The binder covers a patch of strands and loops, edged by a helix, on a RusA family crossover junction endodeoxyribonuclease from Leuconostoc. It is a 94-residue minibinder that meets this surface with three strands and its second helix. All structures and binding outcomes here are computed predictions, and none comes from an assay.

Target sequence: MNITIPLTVSPSPHNQSKTNRYGGVYKSKREIAYITELEQAINKLHIQERYVEQYLTVRYTFGIKPPKSWSIKKTTQALEQTILPTNKTIGDIDNIVKSTQDVLMRTNIIDDDSNIVNLSATKIYSPEPFVQIEVQQYEPITRTIRTKNKT

Starting binder: SEIEKLLEELEEKIREEIKDPKEREAAEKLAEKLAEKFEERLAAASSSTTTVIAGAHVQLAGGRTVYLNAQMSRQRDGSGWKVTSANVFLFLAR

Predicted structure:
């Protein structure tokens, strides 16, 4: 499976749980906005693939929109990838993977992110936000040397 | 070469994503510019660099934007570079 999903909000990190006064856990508004939009977009695609109890290779590309306050020159540098999205407010890439994988599990594309044995992820700047998700079955290399000359 | 493979993959995706002949021509010229950027960035990459990414965009007549991006990764055995991602987007005008 390889899908590319245009978004209106930039991919956003899973935040460390904050406790309310009763000890409960909640997500930030930013993460909620991202996962809500991503879930809705995925559901509209009517994806038939379901990866259950199998080894997975997953690749992500996250398109981050440059700040509107940047100059034309700096925005052009960002879109040419001579500047990369490393500001603290953008979020750590592992946390963005986590929020994205939560959506993949909620939409039943994958049963469990523990099945991911090979993972790559990249943040880039884009004129508009997007996420690209590639999921493939990972086949372990089985090195059985077989002779074809059996009787 | 791997740059030729990138250009072929981008041209294929342009044909899939962009139907208007004038927009296709603009996107194909942009793909050539992106390929030139990869030639330059791969040549400048240090031996410790394992990933190179680049993007390019152009605003079209009618206010639409073509955005291309790609990623190449150095093979683990040090034998060369491989295209790991190539994308073509056509965004609506603002």
């Amino acid at each position: 499976m390889n899908i590319t999903i245009p978004l209106t909000v930039s991919p956003s990190p899973h935040n460390q749980s904050k406790t309310n006064r009763y000890g409960g856990v909640y997500k930030s508004k930013r993460e909620i906005a991202y996962i809500t939009e991503l879930e809705q977009a995925i559901n509209k695609l009517h994806i038939q693939e379901r990866y259950v109890e199998q080894y997975l290779t997953v690749r992500y590309t996250f398109g981050i929109k440059p700040p509107k306050s940047w100059s034309i020159k700096k925005t052009t540098q960002a879109l040419e990838q001579t500047i990369l999205p490393t500001n603290k407010t953008i979020g750590d890439i592992d946390n963005i993977v986590k929020s994205t994988q939560d959506v993949l599990m909620r939409t039943n594309i994958i049963d469990d992110d523990s099945n991911i044995v090979n993972l790559s992820a990249t943040k880039i700047y884009s004129p508009e936000p997007f996420v690209q998700i590639e999921v493939q079955q990972y086949e372990p290399i089985t090195r059985t040397i077989r002779t074809k000359n059996k009787t | 070469s791997e740059i030729e493979k990138l250009l072929e993959e981008l041209e294929e995706k342009i044909r899939e994503e962009i139907k208007d002949p004038k927009e296709r021509e603009a996107a194909e010229k942009l793909a050539e510019k992106l390929a030139e950027k990869f030639e330059e960035r791969l040549a400048a990459a240090s031996s410790s660099t394992t990933t190179v990414i680049a993007g390019a965009h152009v605003q079209l007549a009618g206010g639409r934007t073509v955005y291309l991006n790609a990623q190449m990764s150095r093979q683990r055995d040090g034998s060369g570079w491989k295209v790991t991602s190539a994308n073509v987007f056509l965004f609506l005008a603002r």

Each design is compared with its parent, the best design so far. Residues belong to the binder unless marked as the target's.

## Design 1

Problem: Is Asn69Phe, in strand 2, harmful or helpful?

Solution: Neither, by prediction. Asparagine rests against target Ile124, and phenylalanine also reaches target Thr61 and Gln81. The extra contact brings no evident benefit, so the parent stays.

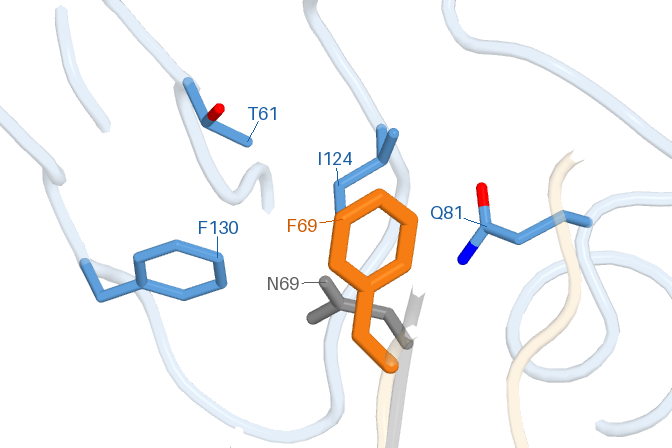
Asn69Phe, with the old side chain gray, the new one orange, and target Thr61, Gln81, Ile124 and Phe130 blue. In every panel, a dashed line is a polar contact in that particular model; some don't hold up in repeat predictions, and the text doesn't count them.

## Design 2

Problem: Does Gly55Leu/Asn69Arg compromise binding relative to the parent?

Solution: Yes, predicted binding is worse. In the parent, Gly55 of strand 1 grazes target Leu79, Glu80 and Gln81, while Asn69 meets target Ile124. The variant cannot be placed reliably. Crowding is plausible, but neither swap can be blamed alone.

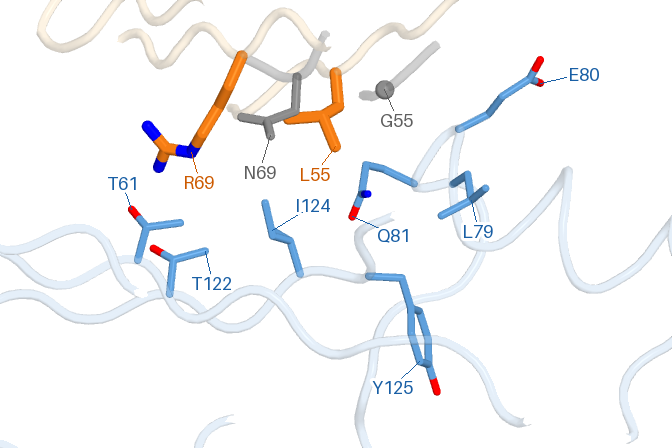
Gly55Leu/Asn69Arg, with target residues including Leu79, Glu80, Gln81 and Ile124.

## Design 3

Problem: Is the Ile53Val variant predicted to bind more strongly?

Solution: No, it appears comparable, and isoleucine stays. The shorter side chain in strand 1 still touches target Gln81 and trades target Leu84 for Ile124, apparently an even exchange.

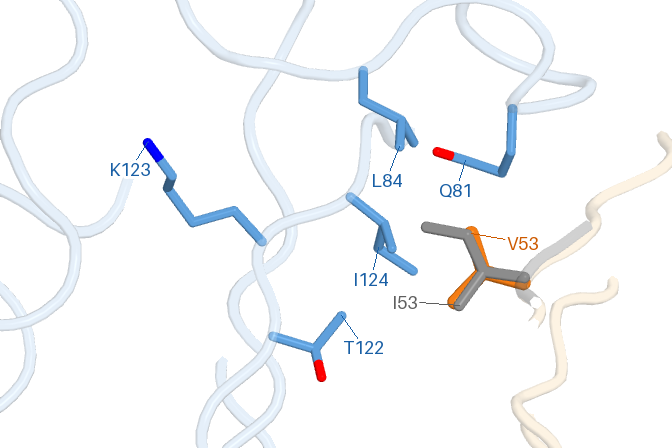
Ile53Val, with target Gln81, Leu84 and Ile124.

## Design 4

Problem: Following Ile53Leu/Gln71Glu, how does binding compare with the parent's?

Solution: It is predicted to be far better, and this design becomes the parent. Leu53 keeps the contacts with target Gln81 and Leu84 and adds target Thr122. In strand 2, Glu71 preserves glutamine's hydrogen bond to that threonine, and its negative charge allows a salt bridge with target Arg59. Either swap, or both, could account for the gain.

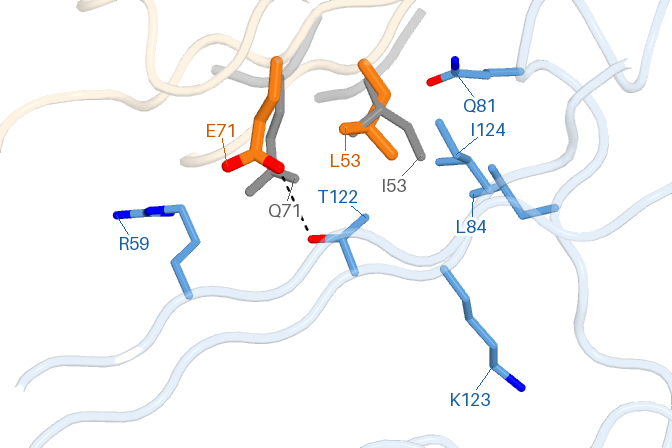
Ile53Leu/Gln71Glu, with target Arg59, Gln81, Leu84 and Thr122.

## Design 5

Problem: Is His57Val, in strand 1, harmful or helpful?

Solution: Neither, as modelled, so histidine stays. Histidine touches target Thr76 and Leu79, whereas valine touches only the leucine, suggesting that the threonine contact is dispensable.

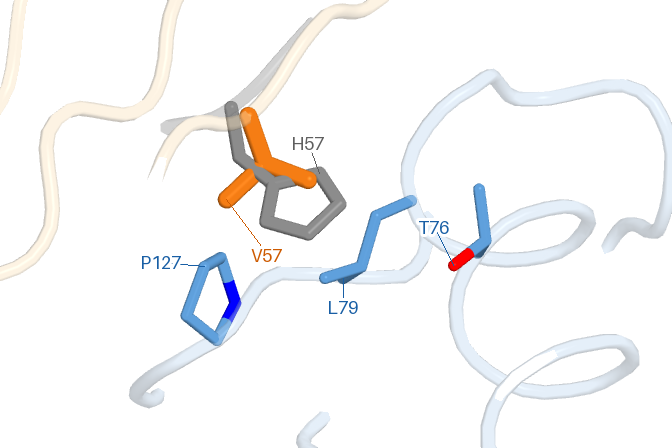
His57Val, with target Thr76, Leu79 and Pro127.

## Design 6

Problem: Does Leu53Val compromise binding?

Solution: Yes, predicted binding falls sharply. Valine retains target Gln81 but exchanges target Leu84 and Thr122 for Ile124. Since valine earlier matches isoleucine, leucine may offer a reach that both of these beta-branched residues lack. Glu71 alone does not sustain the parent's advantage.

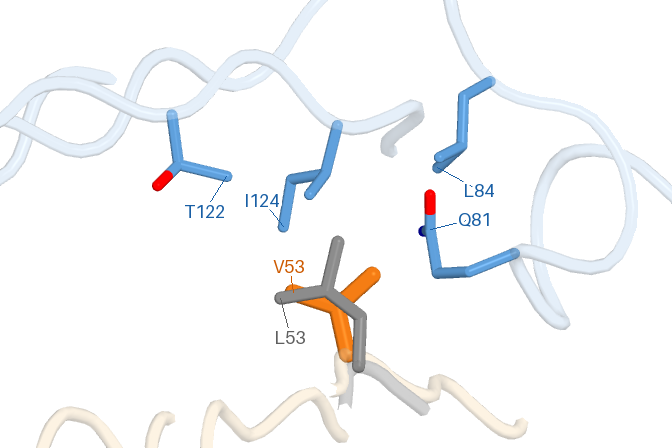
Leu53Val, with target Gln81, Leu84, Thr122 and Ile124.

## Design 7

Problem: Is the Asn69Tyr variant predicted to bind more strongly?

Solution: No, it is expected to bind more weakly. Tyrosine keeps target Ile124 and adds target Gln81, and Tyr67 gains a hydrogen bond to the backbone of target Leu79. However, Leu53 loses target Leu84 and Thr122, and Glu71 loses its hydrogen bond to that threonine. The ring may unsettle these neighbours, neither of which is present when phenylalanine is tolerated in Design 1.

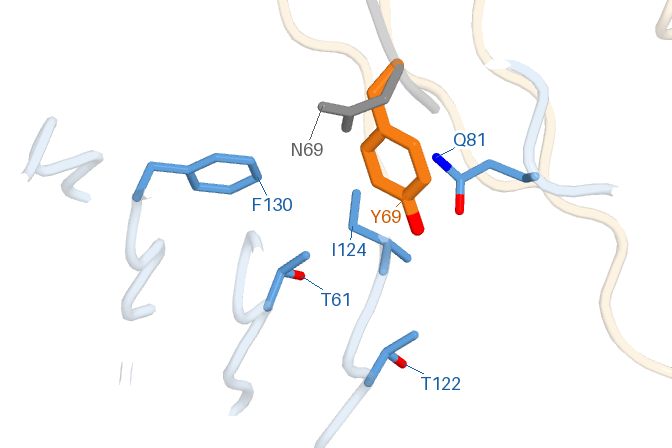
Asn69Tyr, with target Gln81, Thr122 and Ile124.

## Design 8

Problem: Following Arg41His, in helix 2, how does the binder compare with the parent?

Solution: It is predicted to bind worse. Arginine donates a hydrogen bond to the backbone of target Glu80, while histidine, probably too short, makes no lasting contact. Lys37 also stops packing against that glutamate.

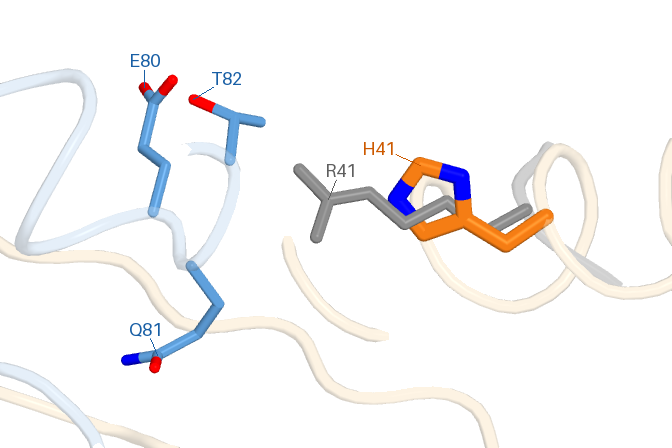
Arg41His, with target Glu80, Gln81 and Thr82.

## Design 9

Problem: Is Phe89Tyr, in strand 3, harmful or helpful?

Solution: Very harmful, by prediction. The ring still lies against target Thr4 and Phe130 and gains a hydrogen bond to target Gln132. Elsewhere, contacts form with target Thr82 and Pro127, but Leu53, His57 and Tyr67 lose their packing against target Thr122, Thr76 and Leu79, respectively. Accommodating the hydroxyl may shift the binder at a cost the new bond cannot repay.

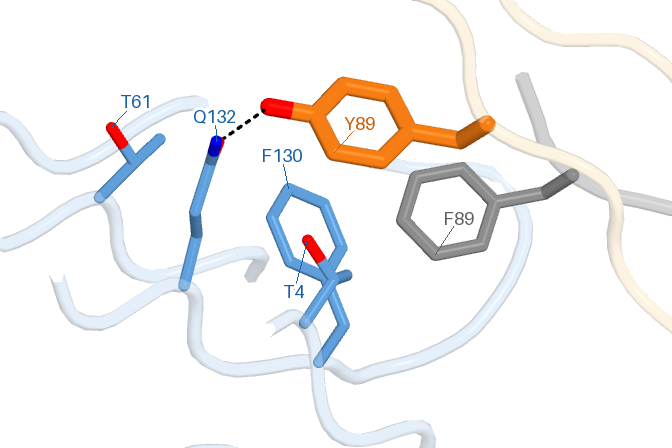
Phe89Tyr, with target Thr4, Phe130 and Gln132.

## Design 10

Problem: Does Glu71Ser/Arg94Glu compromise binding?

Solution: Yes, modelled binding is weaker. Ser71 gives up the salt bridge to target Arg59 and the hydrogen bond to target Thr122. At the binder's tail, Glu94 loses arginine's salt bridge to target Glu128. Neither new residue holds a steady contact, and Tyr67 and Ser85 lose contacts too. Lost charge pairing is a likely cause, though each swap's share is unknown.

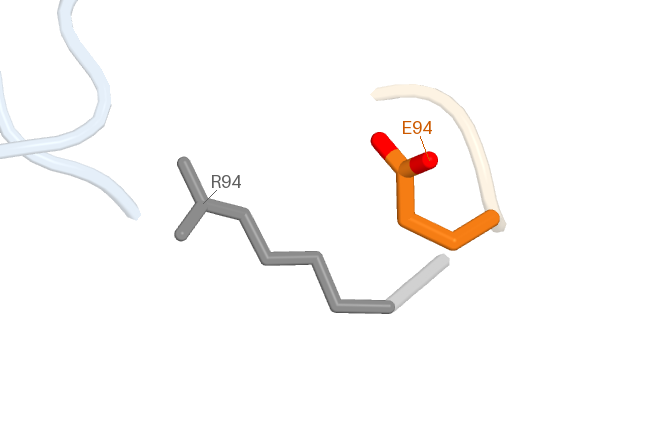
Arg94Glu, with the old binder laid onto the new pose and no target residue near enough to draw.

## Design 11

Problem: Is the Gly55Asn variant predicted to bind more strongly?

Solution: No, the prediction is far weaker binding. Glycine lies close to target Leu79, Glu80 and Gln81, and with asparagine no dependable arrangement of the complex emerges. There may be no room for a side chain.

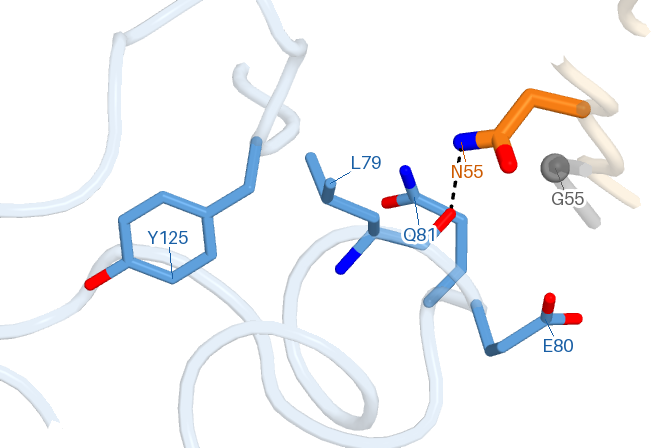
Gly55Asn, with target Leu79, Glu80, Gln81 and Tyr125.

## Design 12

Problem: Following Gly55Val, how does binding compare with the parent's?

Solution: It is computed to be far worse. Glycine's light touch on the target again gives way to an uncertain placement. With polar and nonpolar replacements both faring badly, size seems a likelier cause than polarity.

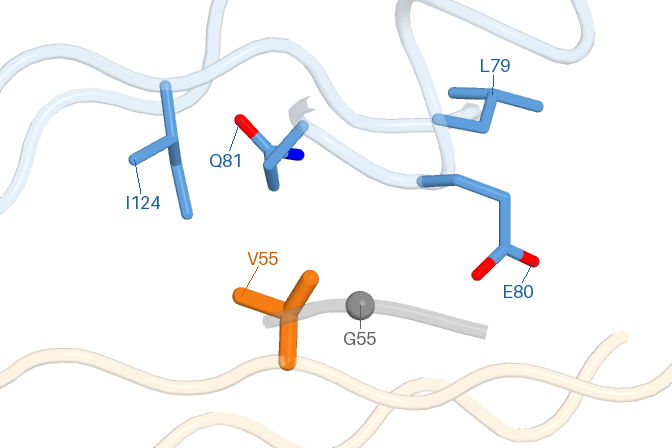
Gly55Val, with target Leu79, Glu80, Gln81 and Ile124.

## Design 13

Problem: Is Asn69His harmful or helpful?

Solution: Very harmful, as modelled. Histidine touches target Ile124 just as asparagine does, but Glu71 loses its hydrogen bond to target Thr122, as happens with Tyr69. That loss may contribute, although the contacts do not explain the size of the drop.

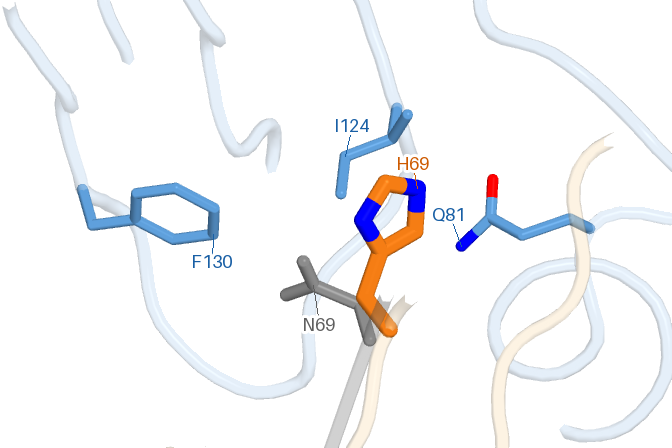
Asn69His, with target Gln81, Ile124 and Phe130.

## Design 14

Problem: Does Gly55Ala compromise binding?

Solution: Yes, predicted binding suffers greatly. The added methyl presses against target Gln81, while Lys37, His57 and Tyr67 lose packing against target Glu80, Thr76 and Leu79, respectively. Even this small addition seems to prop the binder away from the target's helix.

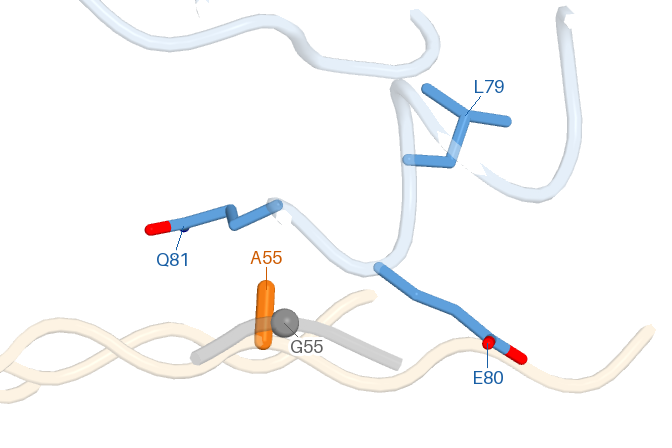
Gly55Ala, with target Leu79, Glu80 and Gln81.

## Design 15

Problem: Is the Phe89Val variant predicted to bind more strongly?

Solution: Yes, stronger binding is expected, and it becomes the parent. Valine keeps the contacts with target Thr4 and Phe130. His57 and Thr65 now reach target Pro127, and Tyr67 bonds to the backbone of target Leu79. Against this, His57 leaves target Thr76, Glu71 loses its salt bridge, and Ser85 loses its hydrogen bond to target Gln132. A smaller residue may let the sheet settle better, consistent with the poor showing of the larger tyrosine.

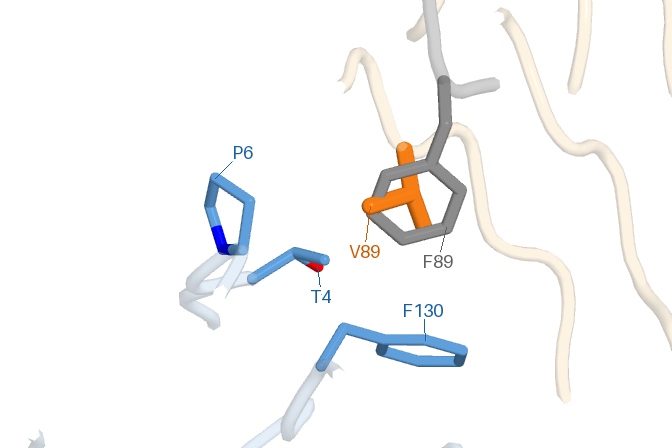
Phe89Val, with target Thr4, Pro6 and Phe130.

## Design 16

Problem: Following Leu90Thr, in strand 3, how does the binder compare with the parent?

Solution: It is predicted to bind comparably, so leucine stays. Either residue only brushes target Pro6, which probably explains the indifference.

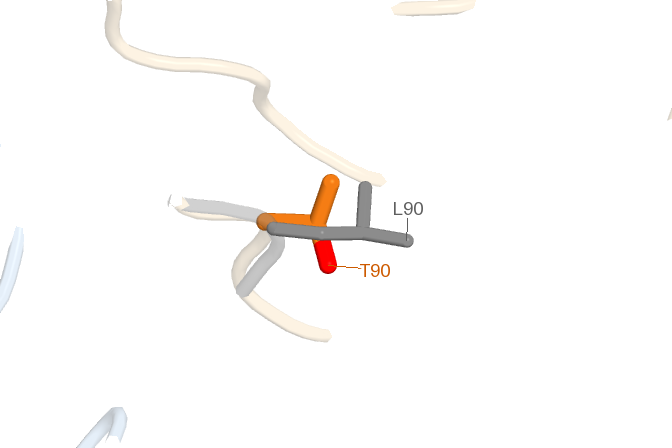
Leu90Thr, with no target residue near enough to draw.

## Design 17

Problem: Is Tyr67Phe, in strand 2, harmful or helpful?

Solution: Helpful, by prediction, and the swap is kept. Tyrosine's hydrogen bonds to target Gln81 and the backbones of target Leu79 and Tyr125 disappear, as does the bond between the Ala54 backbone and target Gln81. The ring stays against target Ser126, Pro127 and Phe130 and moves from target Tyr125 to Ile124. Burying a hydroxyl means stripping away its water, so those bonds may be worth less than a well-seated nonpolar ring.

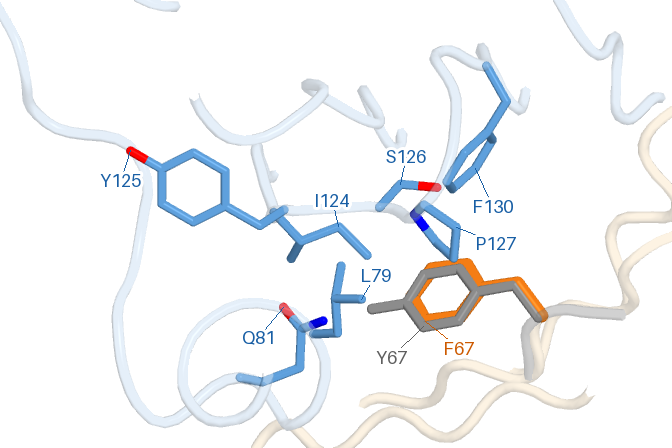
Tyr67Phe, with target Gln81, Ile124, Tyr125, Ser126, Pro127 and Phe130.

## What this target wants

The best design overall is Design 17, which carries Ile53Leu/Tyr67Phe/Gln71Glu/Phe89Val and is predicted to bind far better than the start.

Final binder: SEIEKLLEELEEKIREEIKDPKEREAAEKLAEKLAEKFEERLAAASSSTTTVLAGAHVQLAGGRTVFLNAEMSRQRDGSGWKVTSANVVLFLAR

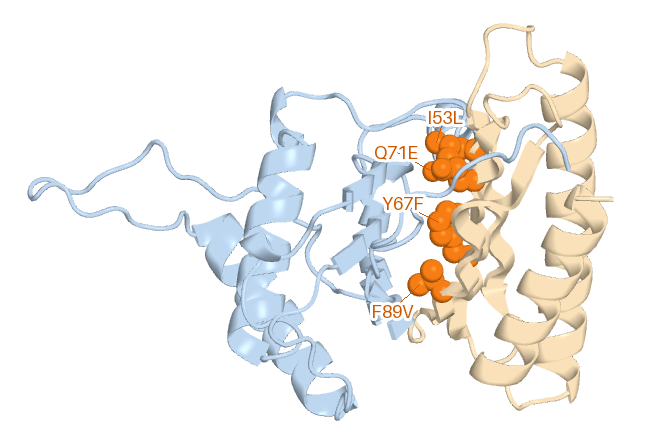
The final complex, with the target pale blue, the binder pale orange, and side chains that differ from the start as orange spheres.

The predictions favor a close-fitting sheet with nonpolar side chains at key sites: Leu53 against target Gln81, Leu84 and Thr122, Phe67 against target Ile124, Pro127 and Phe130, and a compact Val89 against target Thr4 and Phe130. They favor glycine at 55 and keeping asparagine at 69.

Around this core, they favor a long Arg41 reaching the backbone of target Glu80. Glu71 and Arg94 pair with target Arg59 and Glu128 in the final complex, though neither is tested alone. Lys37 and Phe91 also contact the target but are never varied, while positions 57 and 90 tolerate the swaps tried.

The predictions argue against any side chain at 55, valine in place of Leu53, histidine at 41, tyrosine or histidine at 69, and tyrosine at 89. On this surface, fit appears to count for more than an extra hydrogen bond.